Researcher: An arginine on a helix of the target, a SnoaL-like domain-containing protein from Actinomycetes, meets aromatic, aliphatic and acidic side chains of the starting nanobody.

The target sequence is: MSEFATPRAVFQRLIDGVTARRPDGLPQLYAEDAVVVHPFAHPASRLEGREALRAHFARLETLPVEMKARNVVVHQTADPEVIVAEFEYAGRNTETGRDFVVPNVFVMRVRGGRIVESRDYAHHQAFEEAMA

The starting nanobody is: EVQLLESGGGEVQPGGSLRLSCAASGFTGSVYAMSWYRQAPGKQREWVSVILDDGSTYYAESVKGRFTISRDNAKNTLYLQMSSLRAEDTAVYYCVRHNSTLEGGQTVVRPYWGQGTLVTVKP

Here is the predicted structure of the unmutated complex.
Amino acid sequence: MSEFATPRAVFQRLIDGVTARRPDGLPQLYAEDAVVVHPFAHPASRLEGREALRAHFARLETLPVEMKARNVVVHQTADPEVIVAEFEYAGRNTETGRDFVVPNVFVMRVRGGRIVESRDYAHHQAFEEAMA
Amino acid sequence: EVQLLESGGGEVQPGGSLRLSCAASGFTGSVYAMSWYRQAPGKQREWVSVILDDGSTYYAESVKGRFTISRDNAKNTLYLQMSSLRAEDTAVYYCVRHNSTLEGGQTVVRPYWGQGTLVTVKP
């Protein structure tokens, strides 16, 4: 009998997929009706459903960046479904050569091995400045 | 009232072609993305293709090279050109619009689904 992937394992697959520039499997990390909010975007954003996330990840693949996740700390909360992940994307704009560091905190609920909701507190301004 | 209306389904021989259309009406806001899904009898609904608001297109591996997604913005219509059809392409095909609106200062992207159009590829 197989067990579902843990919240930590799902989060790790997410950041690995994002930084590997191979996003094809990323939508499957999410429940079909998952909700992702980006509270620090301007304006804040809410993506409803796996397929909005598929489009989101497709957009990320078009960006001229190389990046790695680093300083990853995952906190398991008292709720076994919920983790808080601290990390940063560190990288470079491949068109301009500009280096960047984008801190992130994700608060995500994983149920049955899939992300059902996530609040992705990314430092969007740092990323936007790097892409300017 | 928002509406997505698929058409163009039907029966076809293996190796044949069909063009599906999806006319959108009643939406406020903007298109974040539009997609095609399909559901074969007894199977889970599966993603087929997506077109982004910038015109970029992506396809499931099973349909690459055989299907082409496109939009006509003037007609507010999504298309799926299907060629080299196979028996495993038999399914109800659904149009999906990921609509973006500004609600209370927040950008909200929500999916809206059509009712589907049946494509049958004869054995």

Modeller: That is target Arg59, with numbering sequential along each chain rather than by an antibody scheme. Both the structures and the binding outcomes drawn from them are computed, not measured.

Researcher: What does the binder change Leu52Gln do in CDR2?

Modeller: Leu52 rests against target Ala55, Ala58 and Arg59. Replacing it is a large predicted loss, so the start remains the running best. Glutamine keeps Ala55 and hydrogen-bonds to Arg59 but loses Ala58. This alanine-rich helix face probably prefers nonpolar cover to an extra polar bond.

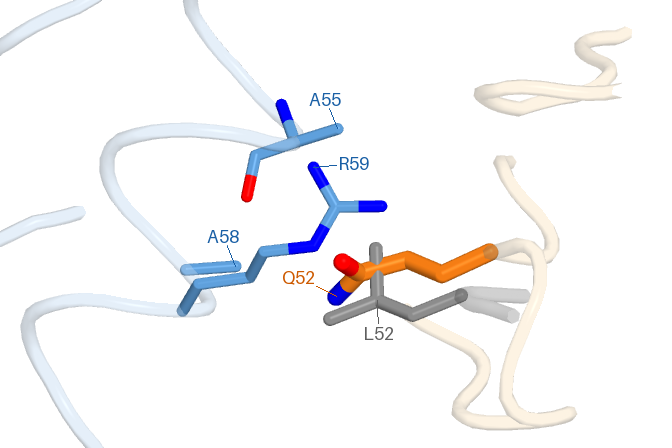
Leu52Gln is shown with the old side chain in gray, the new one in orange, and target Ala55, Ala58 and Arg59 in blue. These views use one predicted model apiece and draw its polar contacts as dashes; some don't hold up in repeat predictions, and the text doesn't count them.

Researcher: What about Tyr32Gln in CDR1 with Leu102Met in CDR3?

Modeller: Tyr32 lies against target Leu47, Ala55 and Arg59, with a backbone hydrogen bond to Arg59, while Leu102 touches target Pro43. The variant is far less likely to bind, by the model, and is dropped. It has no reliable predicted placement, so its contacts cannot be read, and neither change can be singled out.

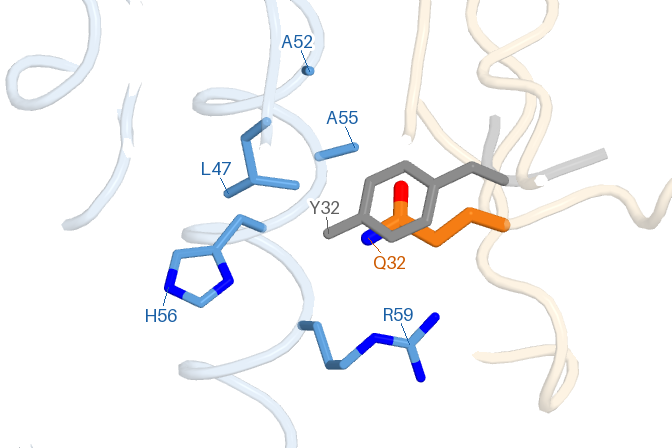
Tyr32Gln is shown with target Leu47, Ala52, Ala55, His56 and Arg59.

Researcher: And Tyr32Lys alone?

Modeller: This removes the same ring from target Leu47, Ala55 and Arg59. It gives a much poorer predicted binder, and the start stays. The pose is again uncertain, but a flexible, positive side chain plausibly substitutes badly for a ring beside an arginine.

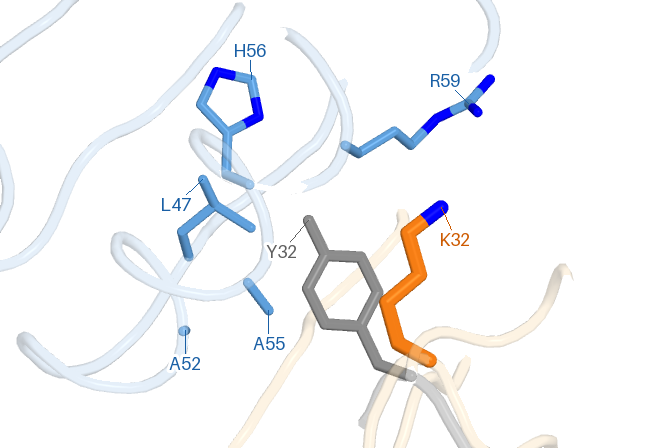
Tyr32Lys is shown with target Leu47, Ala52, Ala55, His56 and Arg59.

Researcher: How do Gln106Val and Arg110Asn fare together in CDR3?

Modeller: Gln106 lies along target Ala44, Ser45 and Arg46, and Arg110 forms a salt bridge with target Glu48. The pair is a predicted loss and is not kept. Val106 no longer reaches Arg46, and Asn110 touches Glu48 without pairing charges. Either the shorter reach or the missing charge could be responsible.

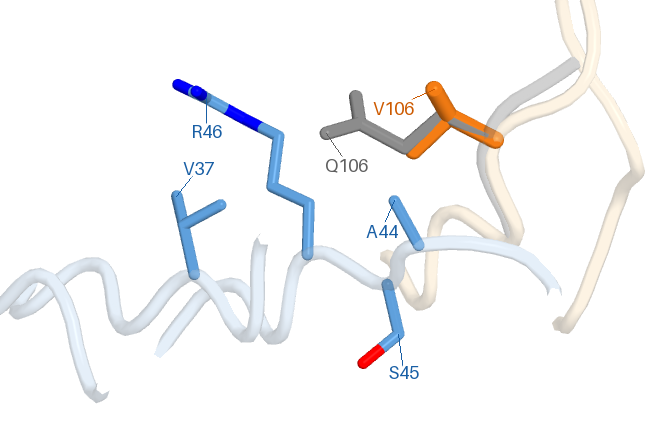
Gln106Val is shown with target Val37, Ala44, Ser45 and Arg46.

Researcher: What about His98Asn with Gln106Glu, also in CDR3?

Modeller: His98 sits against target Glu51 and Ala52 on the helix, and Gln106 along target Ala44, Ser45 and Arg46. This variant is a better predicted binder and becomes the running best. Both new residues keep those partners, Asn98 adds a hydrogen bond to the Glu51 backbone, and binder Val109 gains contact with Ala52. A smaller residue may fit position 98 better, and glutamate may suit the positive Arg46, but the credit cannot be divided.

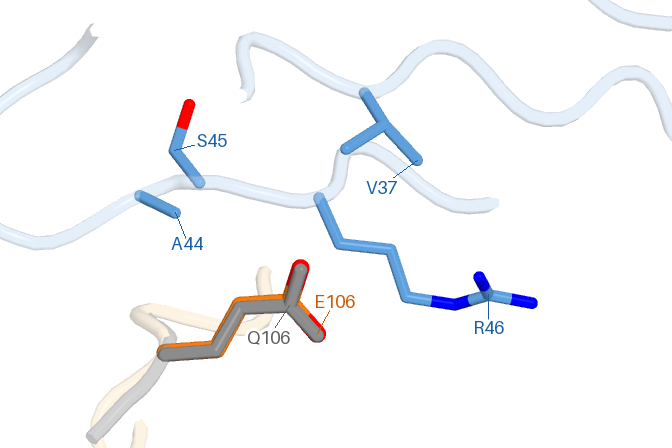
Gln106Glu is shown with target Val37, Ala44, Ser45 and Arg46.

Researcher: On that background, what does Tyr32Arg do?

Modeller: Tyr32 now contacts target Ala55, His56 and Arg59, still with its backbone hydrogen bond. The predicted loss is large, so tyrosine stays. Arg32 loses those interactions and puts a positive charge near Arg59, probably adding repulsion to the cost of lost packing.

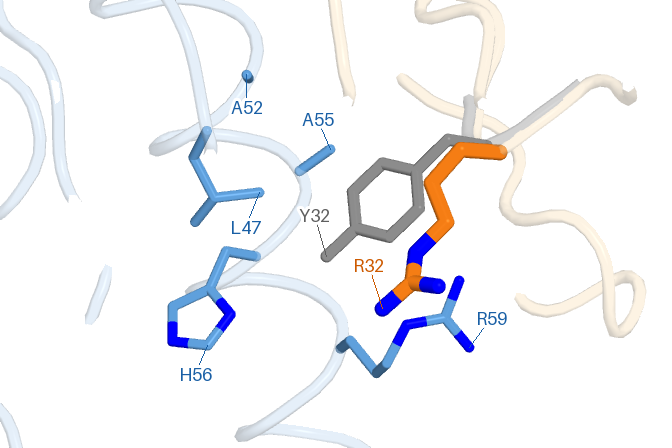
Tyr32Arg is shown with target Leu47, Ala52, Ala55, His56 and Arg59.

Researcher: And Ser56Gly in CDR2?

Modeller: Ser56 only grazes target Thr62. Predicted binding is about the same, and the running best keeps serine. Glycine makes no lasting target contact, while binder Trp113 picks up target Glu51. Position 56 seems peripheral.

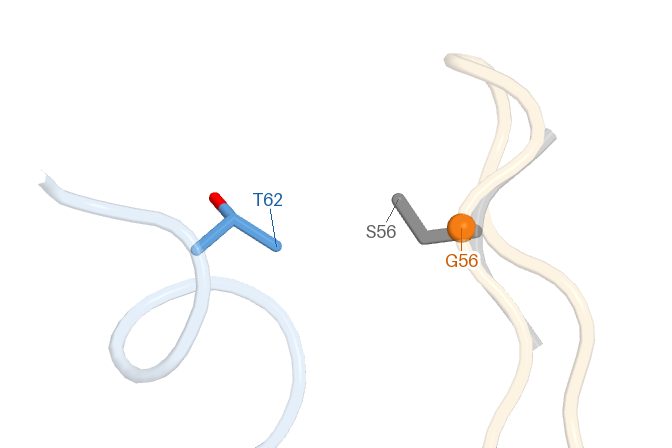
Ser56Gly is shown with target Thr62.

Researcher: What happens with Tyr32Leu?

Modeller: The ring being replaced lies against target Ala55, His56 and Arg59. By the model, the variant is less likely to bind, and it is set aside. Leucine preserves the backbone hydrogen bond to Arg59 but not the packing, which suggests that hydrophobicity cannot replace the ring's reach and flat shape.

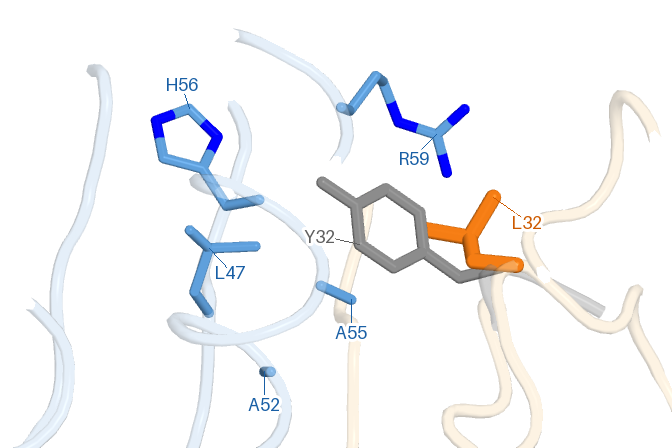
Tyr32Leu is shown with target Leu47, Ala52, Ala55, His56 and Arg59.

Researcher: And Tyr32Ile combined with Val108Phe in CDR3?

Modeller: Tyr32 has those same helix contacts, and Val108 touches target Arg46 and Glu48. The result is a much poorer predicted binder, so neither change is kept. Ile32 retains only the backbone hydrogen bond. Phe108 touches Arg46 but not Glu48, and binder Glu106 loses Arg46. The missing tyrosine probably hurts, and phenylalanine may disturb its neighbours, though their shares are unknown.

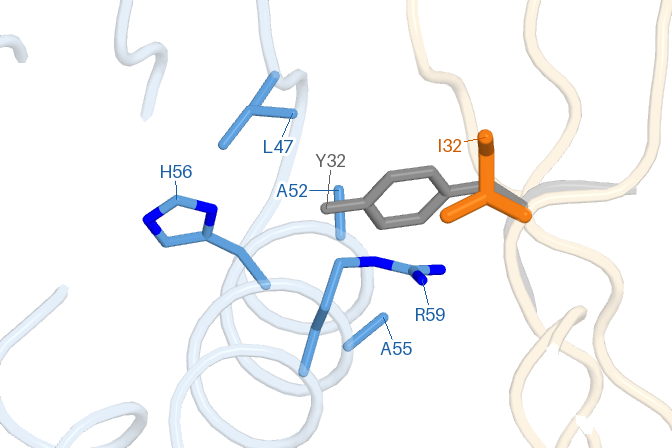
Tyr32Ile is shown with target Leu47, Ala52, Ala55, His56 and Arg59.

Researcher: What does Asp53Tyr do in CDR2?

Modeller: Asp53 makes a salt bridge with target Arg59. A large predicted loss follows, and aspartate stays. Tyr53 leans on Arg59 without balancing its charge, and binder Tyr32 loses its packing and backbone bond there. Tyr32 gains a hydrogen bond to target His56, and binder Tyr58 reaches target Thr62, but these apparently cannot replace the arrangement around the arginine.

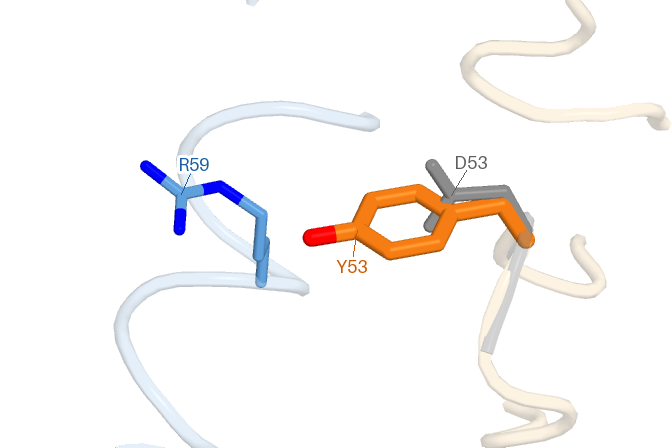
Asp53Tyr is shown with target Arg59.

Researcher: How about Val109Asn in CDR3?

Modeller: Val109 pairs its backbone with those of target Arg46 and Glu48, and nestles against target Leu47 and Ala52. The model makes this variant far less likely to bind, leaving the running best in place. Asparagine keeps the backbone bonds and Leu47 but loses Ala52. A polar amide probably pays to shed water in this nonpolar spot between strand and helix.

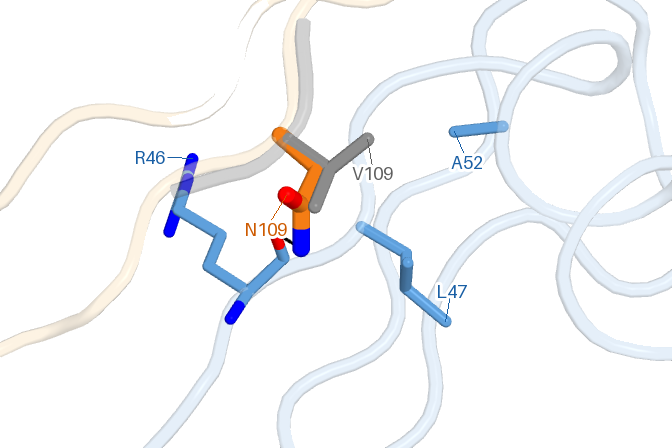
Val109Asn is shown with target Arg46, Leu47 and Ala52.

Researcher: And Asn98Val?

Modeller: Asn98 touches target Glu51 and Ala52 and hydrogen-bonds to the Glu51 backbone. The change is a predicted gain, and Val98 joins Glu106 in the running best. Valine contacts only Ala52, while binder Pro111 gains Glu51 and binder Tyr32 loses its backbone bond to target Arg59. A compact nonpolar group may suit Ala52 better than an amide, although the contacts alone do not fully explain the gain.

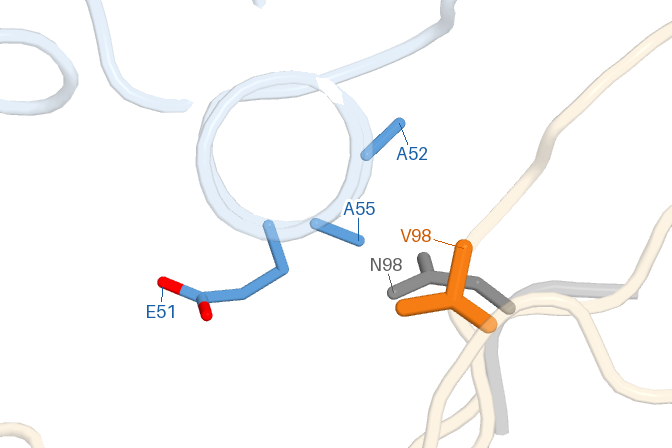
Asn98Val is shown with target Glu51, Ala52 and Ala55.

Researcher: What does Val98Phe do from there?

Modeller: Val98 rests on target Ala52. Phenylalanine makes a poorer predicted binder, so valine is retained. The ring reaches target Glu51 as well as Ala52, but binder Val109 loses Ala52, binder Pro111 loses Glu51, and binder Tyr37 loses a hydrogen bond to target Arg54. Binder Tyr32 regains its backbone bond, and binder Arg110 adds packing against target Glu48. On balance, the bulk seems to displace useful neighbours.

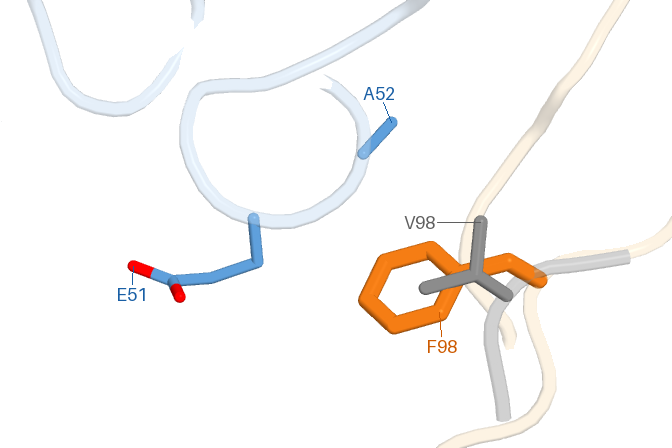
Val98Phe is shown with target Glu51 and Ala52.

Researcher: What about Ser100Ala with Thr107Ile in CDR3?

Modeller: Ser100 has no consistent target partner. Thr107 pairs its backbone with target Ala44 and Arg46 and touches target Ser45. The prediction is essentially unchanged, and the pair is not carried forward. Ala100 stays out of steady contact, and Ile107 keeps the threonine's interactions while adding target Pro43. Position 107 probably contributes mainly through its backbone.

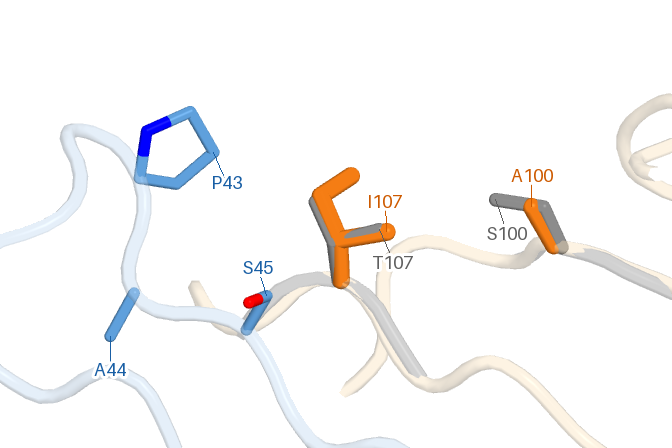
Thr107Ile and Ser100Ala are shown with target Pro43, Ala44 and Ser45.

Researcher: And Val109Ile?

Modeller: Val109 has its backbone bonds to target Arg46 and Glu48 and its contacts with target Leu47 and Ala52. The variant is about as likely to bind, by the model, so valine stays. Isoleucine reproduces all those interactions. Set beside asparagine, it suggests that nonpolar character matters more here than a small difference in size.

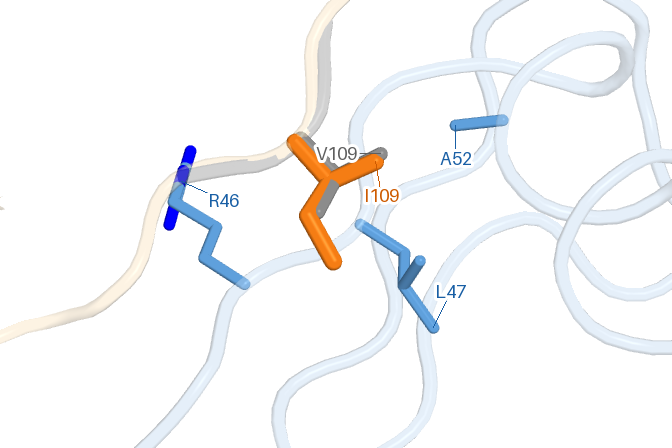
Val109Ile is shown with target Arg46, Leu47 and Ala52.

Researcher: How does Ser35Arg in CDR1 fare with Thr107Arg?

Modeller: Ser35 makes no regular target contact, while Thr107 has its backbone pairing and touches target Ser45. Together the changes bring a large predicted loss and are dropped. Arg107 keeps the threonine's contacts, but Arg35 presses against the like-charged target Arg54. Binder Trp47, Leu52 and Tyr58 lose target Arg54, Arg59 and Ala58, respectively. Repulsion and crowding at position 35 are plausible causes, though no variant isolates that change.

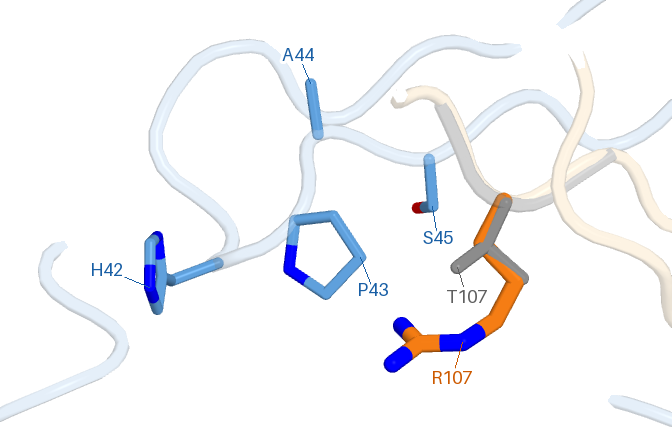
Thr107Arg is shown with target His42, Pro43, Ala44 and Ser45.

Researcher: Which design is best overall?

Modeller: The one carrying His98Val, reached by way of asparagine, and Gln106Glu. It is a far better predicted binder than the start, with a confidently modelled interface.

Its sequence is: EVQLLESGGGEVQPGGSLRLSCAASGFTGSVYAMSWYRQAPGKQREWVSVILDDGSTYYAESVKGRFTISRDNAKNTLYLQMSSLRAEDTAVYYCVRVNSTLEGGETVVRPYWGQGTLVTVKP

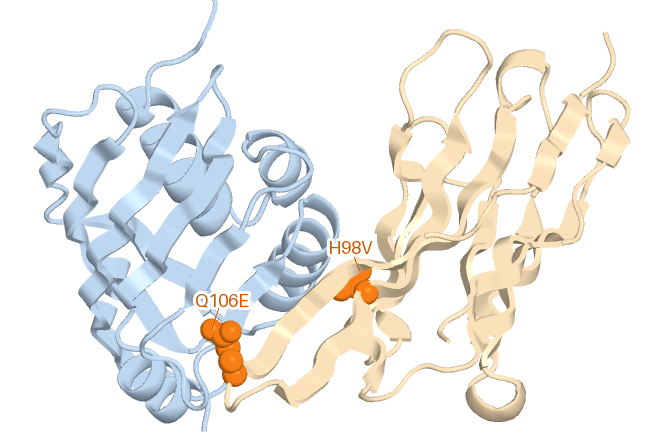
The whole final complex is shown with the target in pale blue, the binder in pale orange, and the side chains that differ from the start as orange spheres.

Researcher: What does this target want from a binder?

Modeller: Around target Arg59, the predictions favor a binder with tyrosine at 32 lying against the helix, nonpolar leucine at 52, and aspartate at 53 for the salt bridge. Along the same helix, they favor compact, nonpolar valine at binder position 98 against target Ala52. The binder's framework contributes too, with Tyr37 hydrogen-bonding to target Glu51 and Arg54, and Trp47 resting on Arg54.

At the target's strand and adjoining loop, they favor CDR3 backbone pairing through binder positions 107 and 109, with valine or isoleucine at 109. Binder Glu106 beside target Arg46 and binder Arg110 beside target Glu48 supply complementary charges, though neither position is changed alone.

The predictions argue against removing the binder's ring at 32 or its charge at 53, placing polar amides at 52 or 109, putting a bulky ring at 98, and bringing positive side chains close to target Arg59 or, probably, Arg54.